Client: The target is a YCII-related domain-containing protein from Parvularcula: MPNFLLIGRDHKGKPERRAGAREAHLALAERLYAEGTLLHAGALLDEEGGMAGSVVLYRAESRETLDALLKDEPYIKANVWAEVEITEYRAAPFLTD

The starting binder is a nanobody: QVQLQESGGGLVQAGGSLRLSCAASAAVSDFIIYGWYRQAPGKERAAAAAAFIDGSIYAADSVKGRFTISRDNAKNTVYLQMNSLKPEDTAVYYCAAELISEPDTEYWGQGTQVTVSS

The two are predicted to dock like this:
């Protein structure tokens, strides 16, 4: 089953968007993790150690399936990310998939 | 194009309350995010409270429990109820919003002065 790497980079100067949407984002991420759909997630930090982006690793049957999941993504709904890159990803063999 | 007009600012004693209003020329139900931003003298403008289309609420730590954001869709108006006001809340308060149909385009009001005397 394919893996997809999402890299999101926040709008500069708008920390309230991530802060306000974060509880819902973590709730969805936790459900997707329990289902085996989200494999890893983390924040990208700026020079001050503040959250300024996201990295999320998904497992989905196709890009179409992932795009459907992302319609419910709170960080997309709240326009937290100024830039989103999604690239198919292959983990090193020793990392279990 | 959206117009936002703030009202309700003024001078208030510490411990008092004010309610700010922001009249919008577009339906408030169409906002991805709307809220109140403030700029104190010598400070950068920052969010005080904001609300999101999914119902989530942001409040800065300095105003949590004291400020409440709300809306009236029928009147196309956003409110900020400010209670237990402190001299540190003195700032120009701006209403701002982003429409779901125009991502990355922010609309801003002219601002209203709130002054809290000790």
């Amino acid at each position: 089953m394919p893996n997809f790497l999402l890299i999101g980079r926040d709008h500069k100067g708008k920390p309230e968007r991530r802060a306000g949407a974060r509880e819902a984002h973590l709730a969805l991420a936790e459900r997707l993790y329990a289902e085996g759909t989200l494999l890893h997630a983390g924040a990208l930090l700026d020079e001050e150690g503040g959250m300024a982006g996201s990295v999320v690793l998904y497992r989905a049957e196709s890009r179409e399936t992932l795009d459907a999941l992302l319609k419910d993504e709170p960080y997309i709904k709240a326009n937290v990310w100024a830039e989103v890159e999604i690239t198919e990803y292959r983990a090193a063999p020793f990392l279990t998939d | 194009q959206v117009q936002l007009q703030e009202s309700g600012g003024g001078l208030v004693q510490a411990g008092g309350s004010l309610r700010l209003s922001c009249a919008a020329s577009a339906a408030v139900s169409d906002f991805i995010i709307y809220g109140w931003y403030r700029q104190a003298p010598g400070k950068e403008r920052a969010a005080a409270a904001a609300a999101f289309i999914d119902g989530s609420i942001y409040a800065a730590d300095s105003v949590k429990g004291r400020f409440t954001i709300s809306r009236d869709n029928a009147k196309n108006t956003v409110y900020l109820q400010m209670n237990s006001l402190k001299p540190e809340d003195t700032a120009v308060y701006y209403c701002a919003a982003e429409l779901i149909s125009e991502p990355d385009t922010e609309y801003w009001g002219q601002g209203t002065q709130v002054t809290v005397s000790s």

Where do they meet?

Consultant: The site is mostly helical, including target Glu16, Arg17, Ala19, Gly20, Lys77 and Ala78, with His11 on a strand and Lys14 and Asn79 in loops. The nanobody uses its three CDR loops and some framework. All structures and outcomes here are computed, with none measured. Numbering is sequential along each chain, without an antibody scheme. Substitutions are always in the nanobody, and each mutant is compared with the parent, the best design so far.

Client: In CDR2, Phe52 lies against target Arg17, Gly20 and Ala78, while Ile57 has no steady contact. True or false: changing phenylalanine 52 to asparagine and isoleucine 57 to valine outperforms the parent.

Consultant: False, it is predicted to underperform badly. No reliable binding arrangement emerges. Losing the ring's broad contact may matter, but the two substitutions can't be separated.

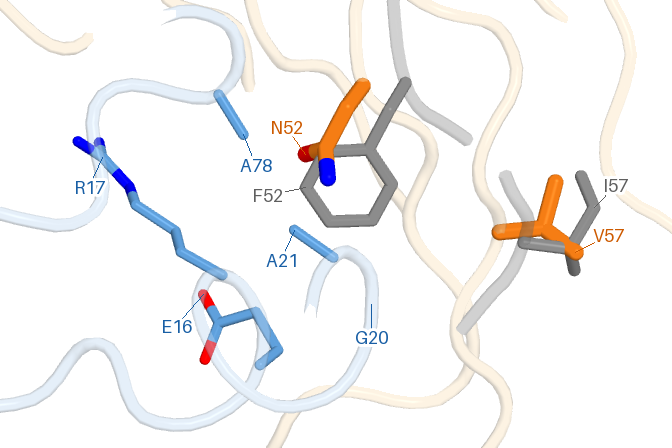
Phenylalanine 52 to asparagine and isoleucine 57 to valine near target Arg17, Gly20 and Ala78, with old side chains gray, new ones orange and target residues blue. The close-ups each come from a single predicted structure, whose polar contacts are dashed; a bond that most other predictions lack is treated as absent in the text.

Client: Ile33 in CDR1 rests on target Arg17, and Pro103 in CDR3 grazes Asn79. Is isoleucine 33 to phenylalanine with proline 103 to leucine affinity-enhancing or affinity-reducing?

Consultant: Expected to be strongly reducing. Phe33 reaches both target Glu16 and Arg17, and Leu103 still only grazes Asn79. Those contacts don't explain the drop.

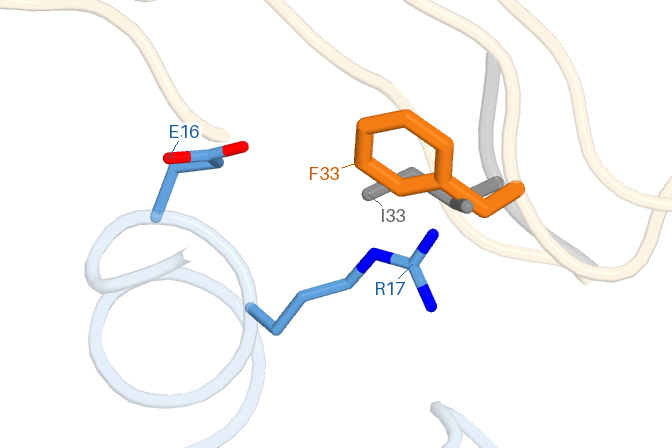
Isoleucine 33 to phenylalanine beside target Glu16 and Arg17.

Client: Asp54 in CDR2 just brushes target Ala24. Is aspartate 54 to glutamate likely to hurt the interaction?

Consultant: Yes, it is predicted to hurt. The longer side chain leans on target Lys77 but forms no salt bridge, so it may add flexibility without a compensating charge pair.

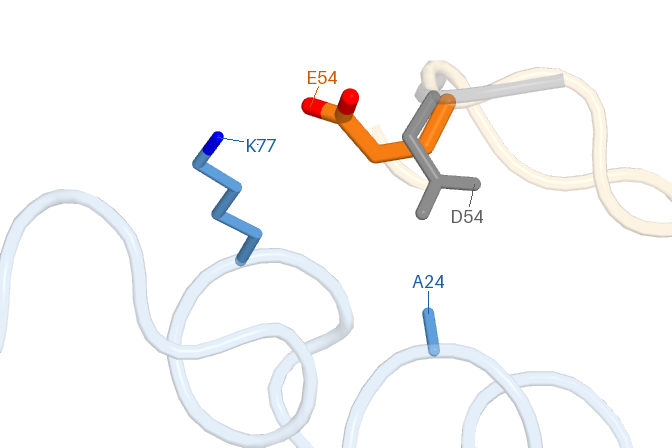
Aspartate 54 to glutamate with target Ala24 and Lys77.

Client: Tyr58 in CDR2 sits against target Glu16 and Ala19. Does tyrosine 58 to serine cost us anything?

Consultant: Yes, much of the predicted binding is lost, and the complex has no dependable pose. Serine keeps a hydroxyl but drops the ring, which suggests the ring's coverage of the helix matters.

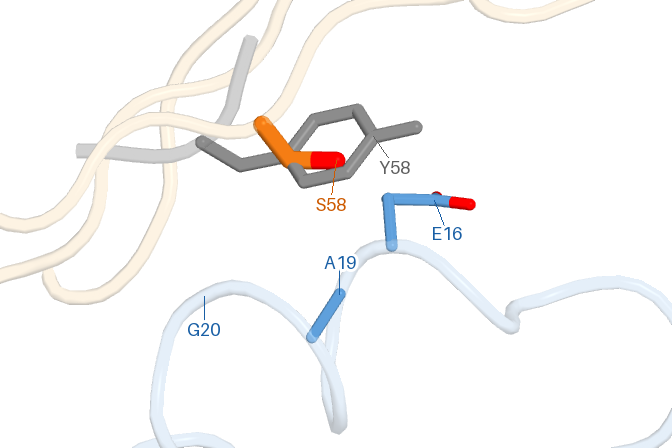
Tyrosine 58 to serine near target Glu16 and Ala19.

Client: Take Phe52, on target Arg17, Gly20 and Ala78, together with Tyr58. Is phenylalanine 52 to lysine with tyrosine 58 to histidine likely to be harmful?

Consultant: Yes, very harmful by prediction, leaving the nanobody's placement uncertain. Lysine could be repelled by target Arg17, and histidine offers a smaller, more polar ring. Either might be responsible.

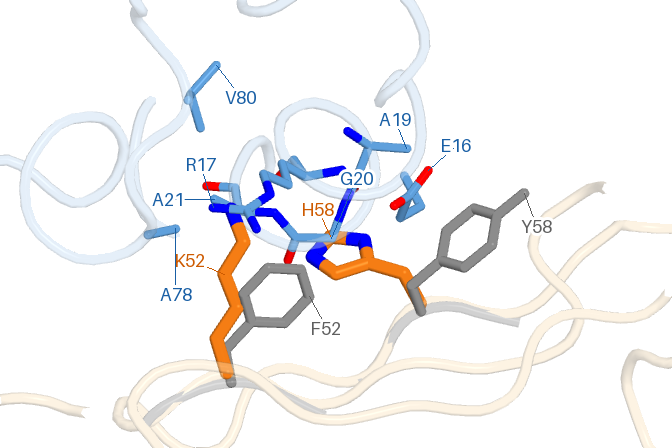
Phenylalanine 52 to lysine and tyrosine 58 to histidine, overlaid on the parent's pose near target Glu16, Arg17 and Ala78.

Client: Ile33 touches target Arg17, and Tyr58 the neighbouring Glu16 and Ala19. Would a mutant changing isoleucine 33 to threonine and tyrosine 58 to glutamate be preferred?

Consultant: No, the parent is predicted to bind far better. The mutant finds no convincing fit. Both substitutions remove nonpolar surface, a plausible shared cause.

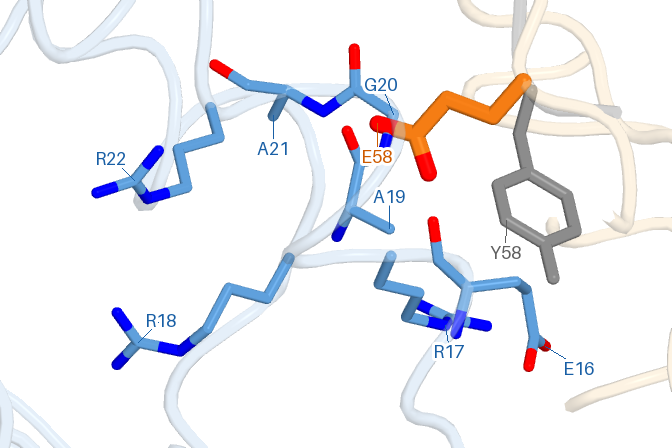
Tyrosine 58 to glutamate, overlaid on the parent's pose near target Glu16 and Ala19.

Client: True or false: tyrosine 58 to aspartate alone, at that same Glu16 and Ala19 contact, beats the parent.

Consultant: False, it is expected to fall far short, again without a trustworthy pose. Aspartate is probably too small to replace the ring, and it brings negative charge near target Glu16.

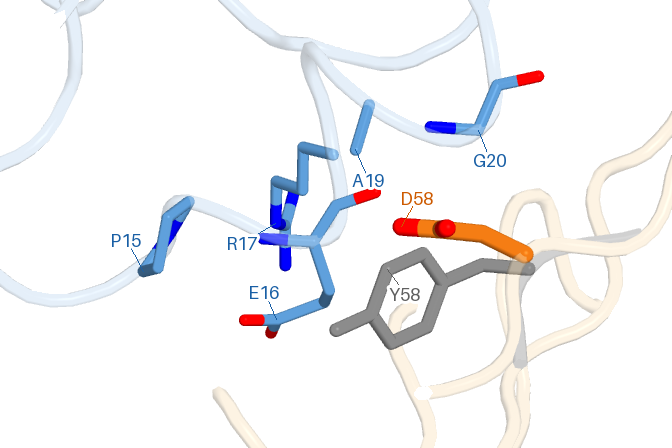
Tyrosine 58 to aspartate, overlaid on the parent's pose near target Glu16 and Ala19.

Client: Phe52 covers target Arg17, Gly20 and Ala78, and Pro103 hardly meets Asn79. Is phenylalanine 52 to aspartate with proline 103 to lysine enhancing or reducing?

Consultant: Expected to be enhancing, so this mutant becomes the parent. Asp52 keeps only the Ala78 contact, Lys103 settles against target Asn79, and the unchanged Asp54 now packs and forms a salt bridge with target Lys77. A smaller residue at 52 may let CDR2 approach that lysine, though neither substitution can be credited alone.

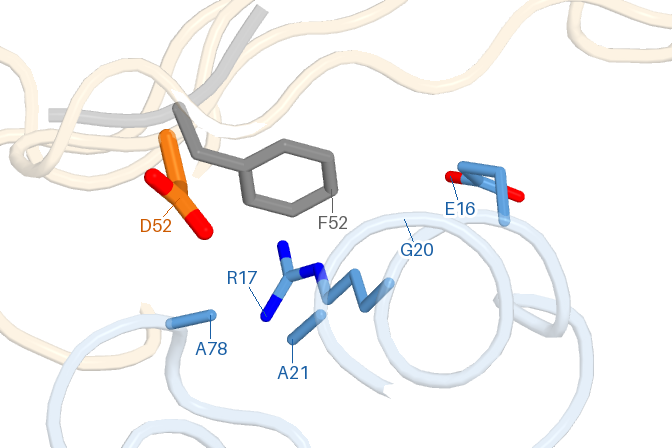
Phenylalanine 52 to aspartate among target Arg17, Gly20 and Ala78.

Client: Ile57 now skims target Gly20, and Tyr58 still holds Glu16 and Ala19. Would isoleucine 57 to phenylalanine with tyrosine 58 to glycine hurt?

Consultant: Yes, severely in the prediction, with no well-defined complex. A ring one position earlier apparently can't stand in for Tyr58, and glycine may also loosen the backbone.

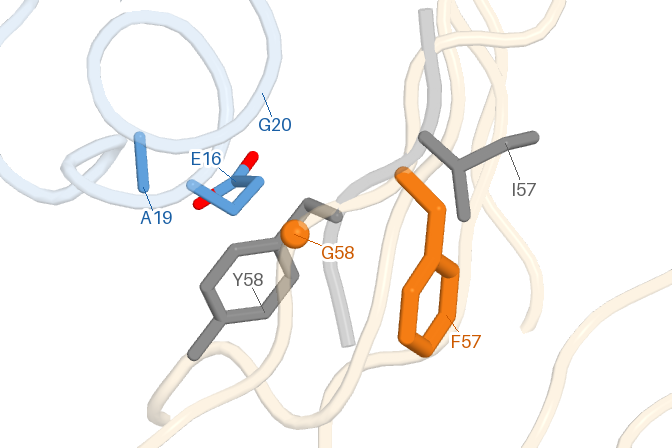
Tyrosine 58 to glycine and isoleucine 57 to phenylalanine near target Glu16, Ala19 and Gly20.

Client: Asp52 contacts target Ala78, and Lys103 contacts Asn79. Do aspartate 52 to glutamate and lysine 103 to proline together cost any binding?

Consultant: Yes, a large loss is predicted, and the pose becomes unreliable. Glutamate keeps the charge but may be too long here, while restoring proline presumably gives up the packing on Asn79.

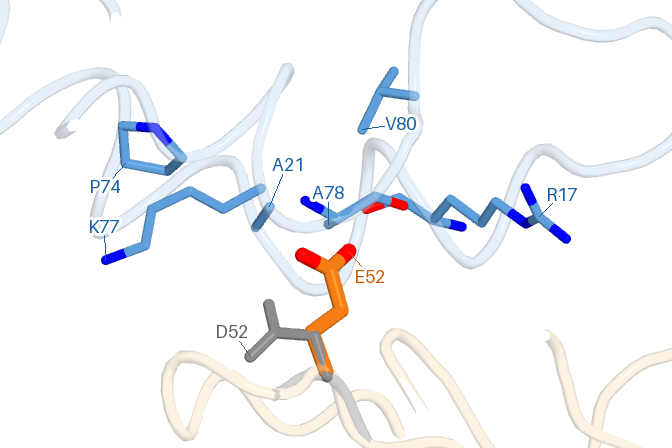
Aspartate 52 to glutamate, overlaid on the parent's pose near target Arg17, Lys77 and Ala78.

Client: Besides Asp52 on target Ala78, CDR2 has Ser56 lightly touching Gly20 and Ala24. Is aspartate 52 to glutamate with serine 56 to arginine harmful?

Consultant: Yes, likely very harmful to modelled binding; no clear docking emerges. Both side chains grow, perhaps crowding the helices. Glu52 now features in two poor mutants, though never alone.

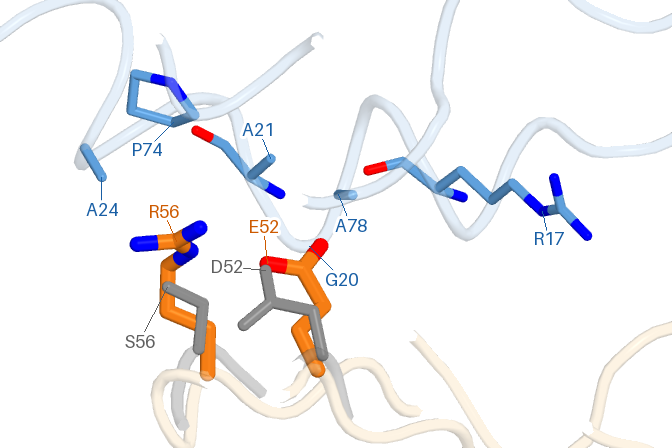
Aspartate 52 to glutamate and serine 56 to arginine near target Gly20, Ala24 and Ala78.

Client: Ile33 still rests on target Arg17. Would isoleucine 33 to phenylalanine, by itself, be preferred over the current parent?

Consultant: Yes, it is predicted to bind better and becomes the parent. The ring spans target Glu16 and Arg17, probably lying against the nonpolar stems of these charged side chains. The earlier Phe33 mutant made the same contacts, so its poor showing may reflect Leu103, or the presence of Phe52.

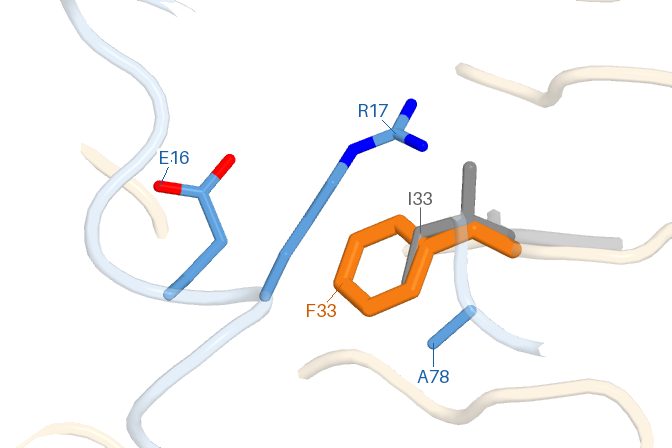
Isoleucine 33 to phenylalanine with target Glu16, Arg17 and Ala78.

Client: Ser56 brushes target Gly20, Ala21 and Ala24, and Tyr58 lies on Glu16 and Ala19. True or false: serine 56 to glycine with tyrosine 58 to lysine outperforms the parent.

Consultant: False, it is predicted to do far worse, with no credible pose. Lysine could in principle pair with target Glu16, but it lacks a flat packing surface. Gly56 may also contribute.

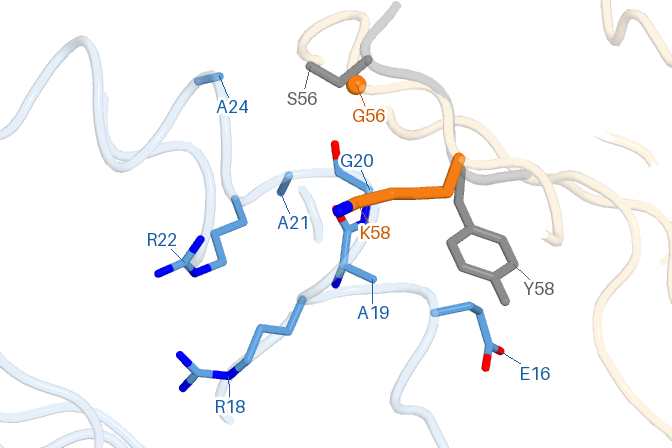
Tyrosine 58 to lysine and serine 56 to glycine, overlaid on the parent's pose near target Glu16, Ala19 and Gly20.

Client: Asp104 in CDR3 hydrogen-bonds to target His11 and Asn79. Is aspartate 104 to glutamate, with tyrosine 58 to arginine at the Glu16 and Ala19 contact, enhancing or reducing?

Consultant: Expected to be sharply reducing, and the binding mode is unresolved. Losing the tyrosine could be enough, although the longer acid might also misalign the hydrogen bonds.

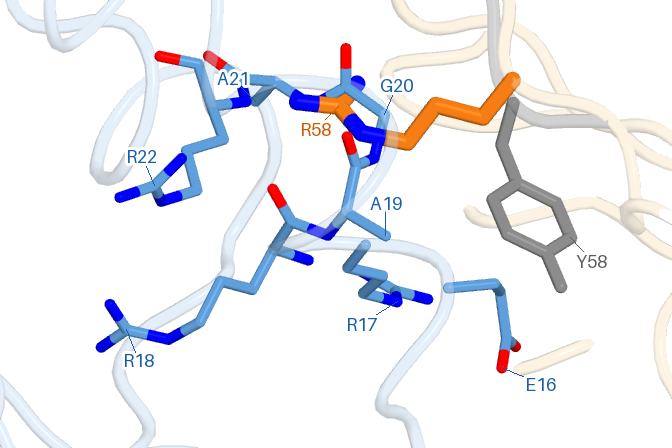
Tyrosine 58 to arginine, overlaid on the parent's pose near target Glu16 and Ala19.

Client: Glu98 in CDR3 forms a salt bridge with target Arg17 and a hydrogen bond to Asn79. Is glutamate 98 to aspartate likely to hurt?

Consultant: Yes, the predicted harm is large. Asp98 keeps both interactions, and target Asn79 even gains packing from Ile32 and a backbone hydrogen bond with Lys103. However, Asp104 loses its bonds to target His11 and Asn79. The shorter side chain may keep its partners only by drawing CDR3 out of position.

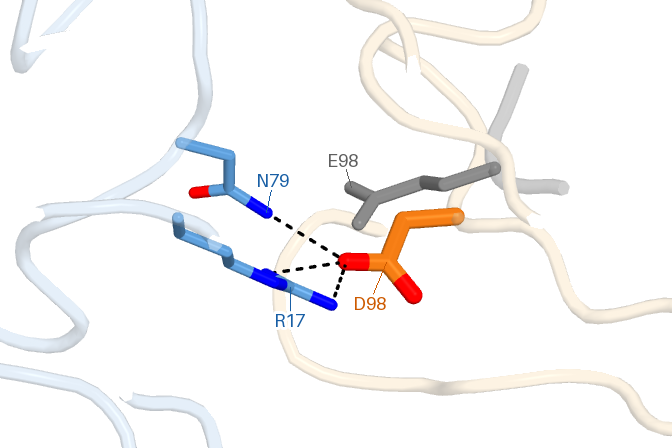
Glutamate 98 to aspartate with target Arg17 and Asn79.

Client: Phe33 lies across target Glu16 and Arg17. Does phenylalanine 33 to glutamine cost us anything?

Consultant: Yes, predicted binding drops steeply. Gln33 keeps Arg17 and hydrogen-bonds to the backbone of target Ala78, but it loses Glu16 and the pose shifts. The new bond seems a poor exchange for nonpolar packing.

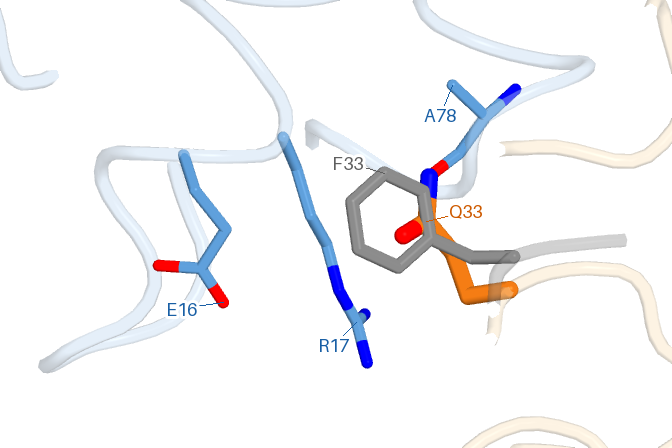
Phenylalanine 33 to glutamine with target Glu16, Arg17 and Ala78.

Client: Glu106 in CDR3 makes salt bridges with target Lys14 and Arg17. Is glutamate 106 to tyrosine harmful when paired with phenylalanine 33 to tyrosine, over Glu16 and Arg17?

Consultant: Yes, it is predicted to be very harmful, and no firm pose appears. Tyr106 can't form salt bridges, which is the likelier cause, but the added hydroxyl at 33 can't be ruled out.

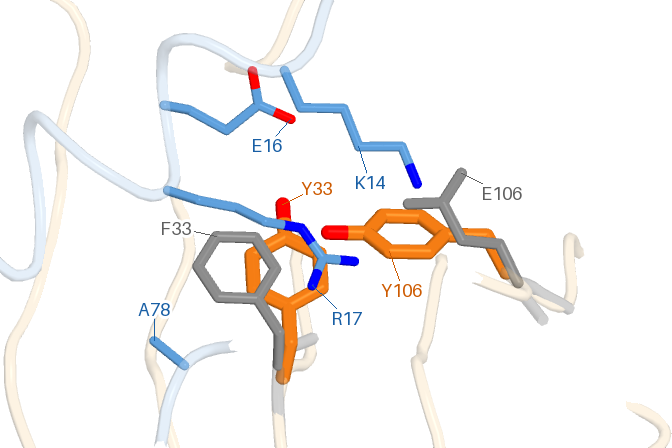
Phenylalanine 33 to tyrosine and glutamate 106 to tyrosine, overlaid on the parent's pose near target Lys14, Glu16 and Arg17.

Client: Back to Asp104 and its bonds with target His11 and Asn79. Would aspartate 104 to glycine be preferred?

Consultant: No, the parent is expected to bind better. Gly104 only skims Asn79, and the missing hydrogen bonds probably account for the decline. It is milder than with Asp98, so losing these bonds may not be that mutant's whole problem.

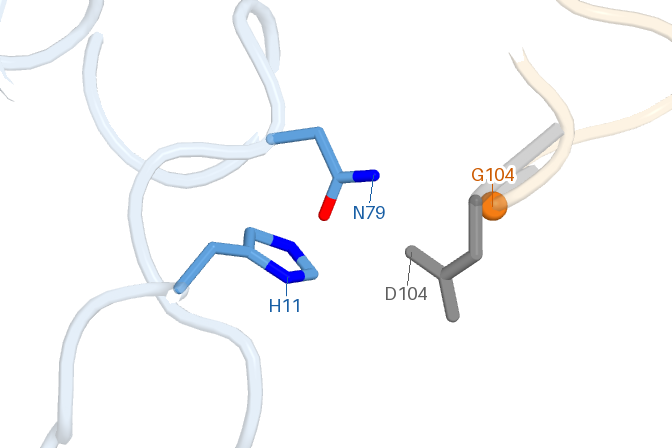
Aspartate 104 to glycine with target His11 and Asn79.

Client: Lys103 rests against target Asn79. True or false: lysine 103 to arginine outperforms the parent.

Consultant: False, the two are predicted to roughly tie, and the parent stays. Arg103 keeps that packing and adds a hydrogen bond to the backbone of target Ile76, with no evident benefit. Either long, basic side chain seems to serve.

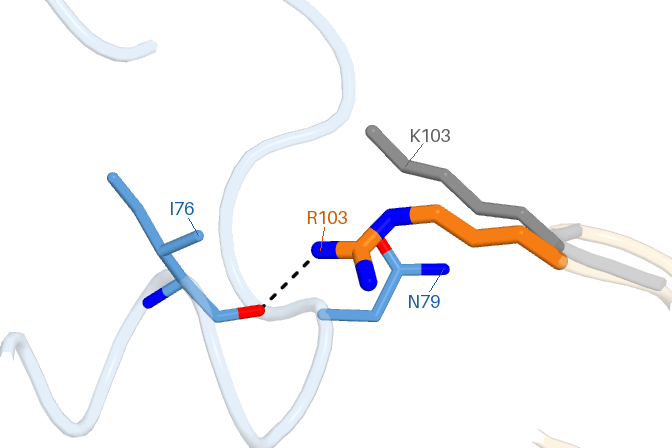
Lysine 103 to arginine with target Ile76 and Asn79.

Client: Which design comes out best overall?

Consultant: The one carrying isoleucine 33 to phenylalanine, phenylalanine 52 to aspartate and proline 103 to lysine. It is predicted to bind far better than the start, with a confidently modelled interface.

Its sequence is: QVQLQESGGGLVQAGGSLRLSCAASAAVSDFIFYGWYRQAPGKERAAAAAADIDGSIYAADSVKGRFTISRDNAKNTVYLQMNSLKPEDTAVYYCAAELISEKDTEYWGQGTQVTVSS

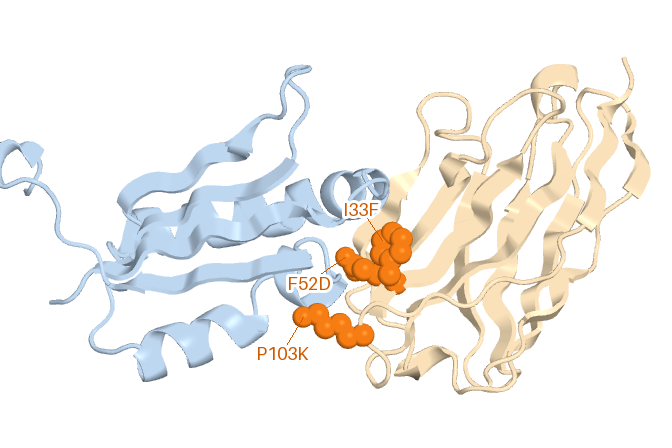
The final complex, with the target pale blue, the nanobody pale orange and side chains that differ from the start as orange spheres.

Client: So what does this target want from a binder?

Consultant: The predictions favor aromatic packing on the helix bearing target Glu16, Arg17 and Ala19, supplied by Phe33 and Tyr58. Framework Tyr37 and Ala47 also contact Glu16, though neither is varied here. Every mutant lacking Tyr58 fares far worse.

They also favor precisely placed acids: Glu98 for target Arg17 and Asn79, Glu106 for Lys14 and Arg17, Asp104 for His11 and Asn79, and Asp54 for Lys77, where the nanobody's Ile53 also packs. Short Asp52 against target Ala78 is favored in combination with Lys103 against Asn79, and arginine does about as well at 103.

Avoid replacing Tyr58, putting a polar side chain at 33, or removing the CDR3 acids. Be wary of swapping aspartate and glutamate too: the charge is the same, but the reach differs, and every mutant with such a swap is predicted to bind worse than its parent.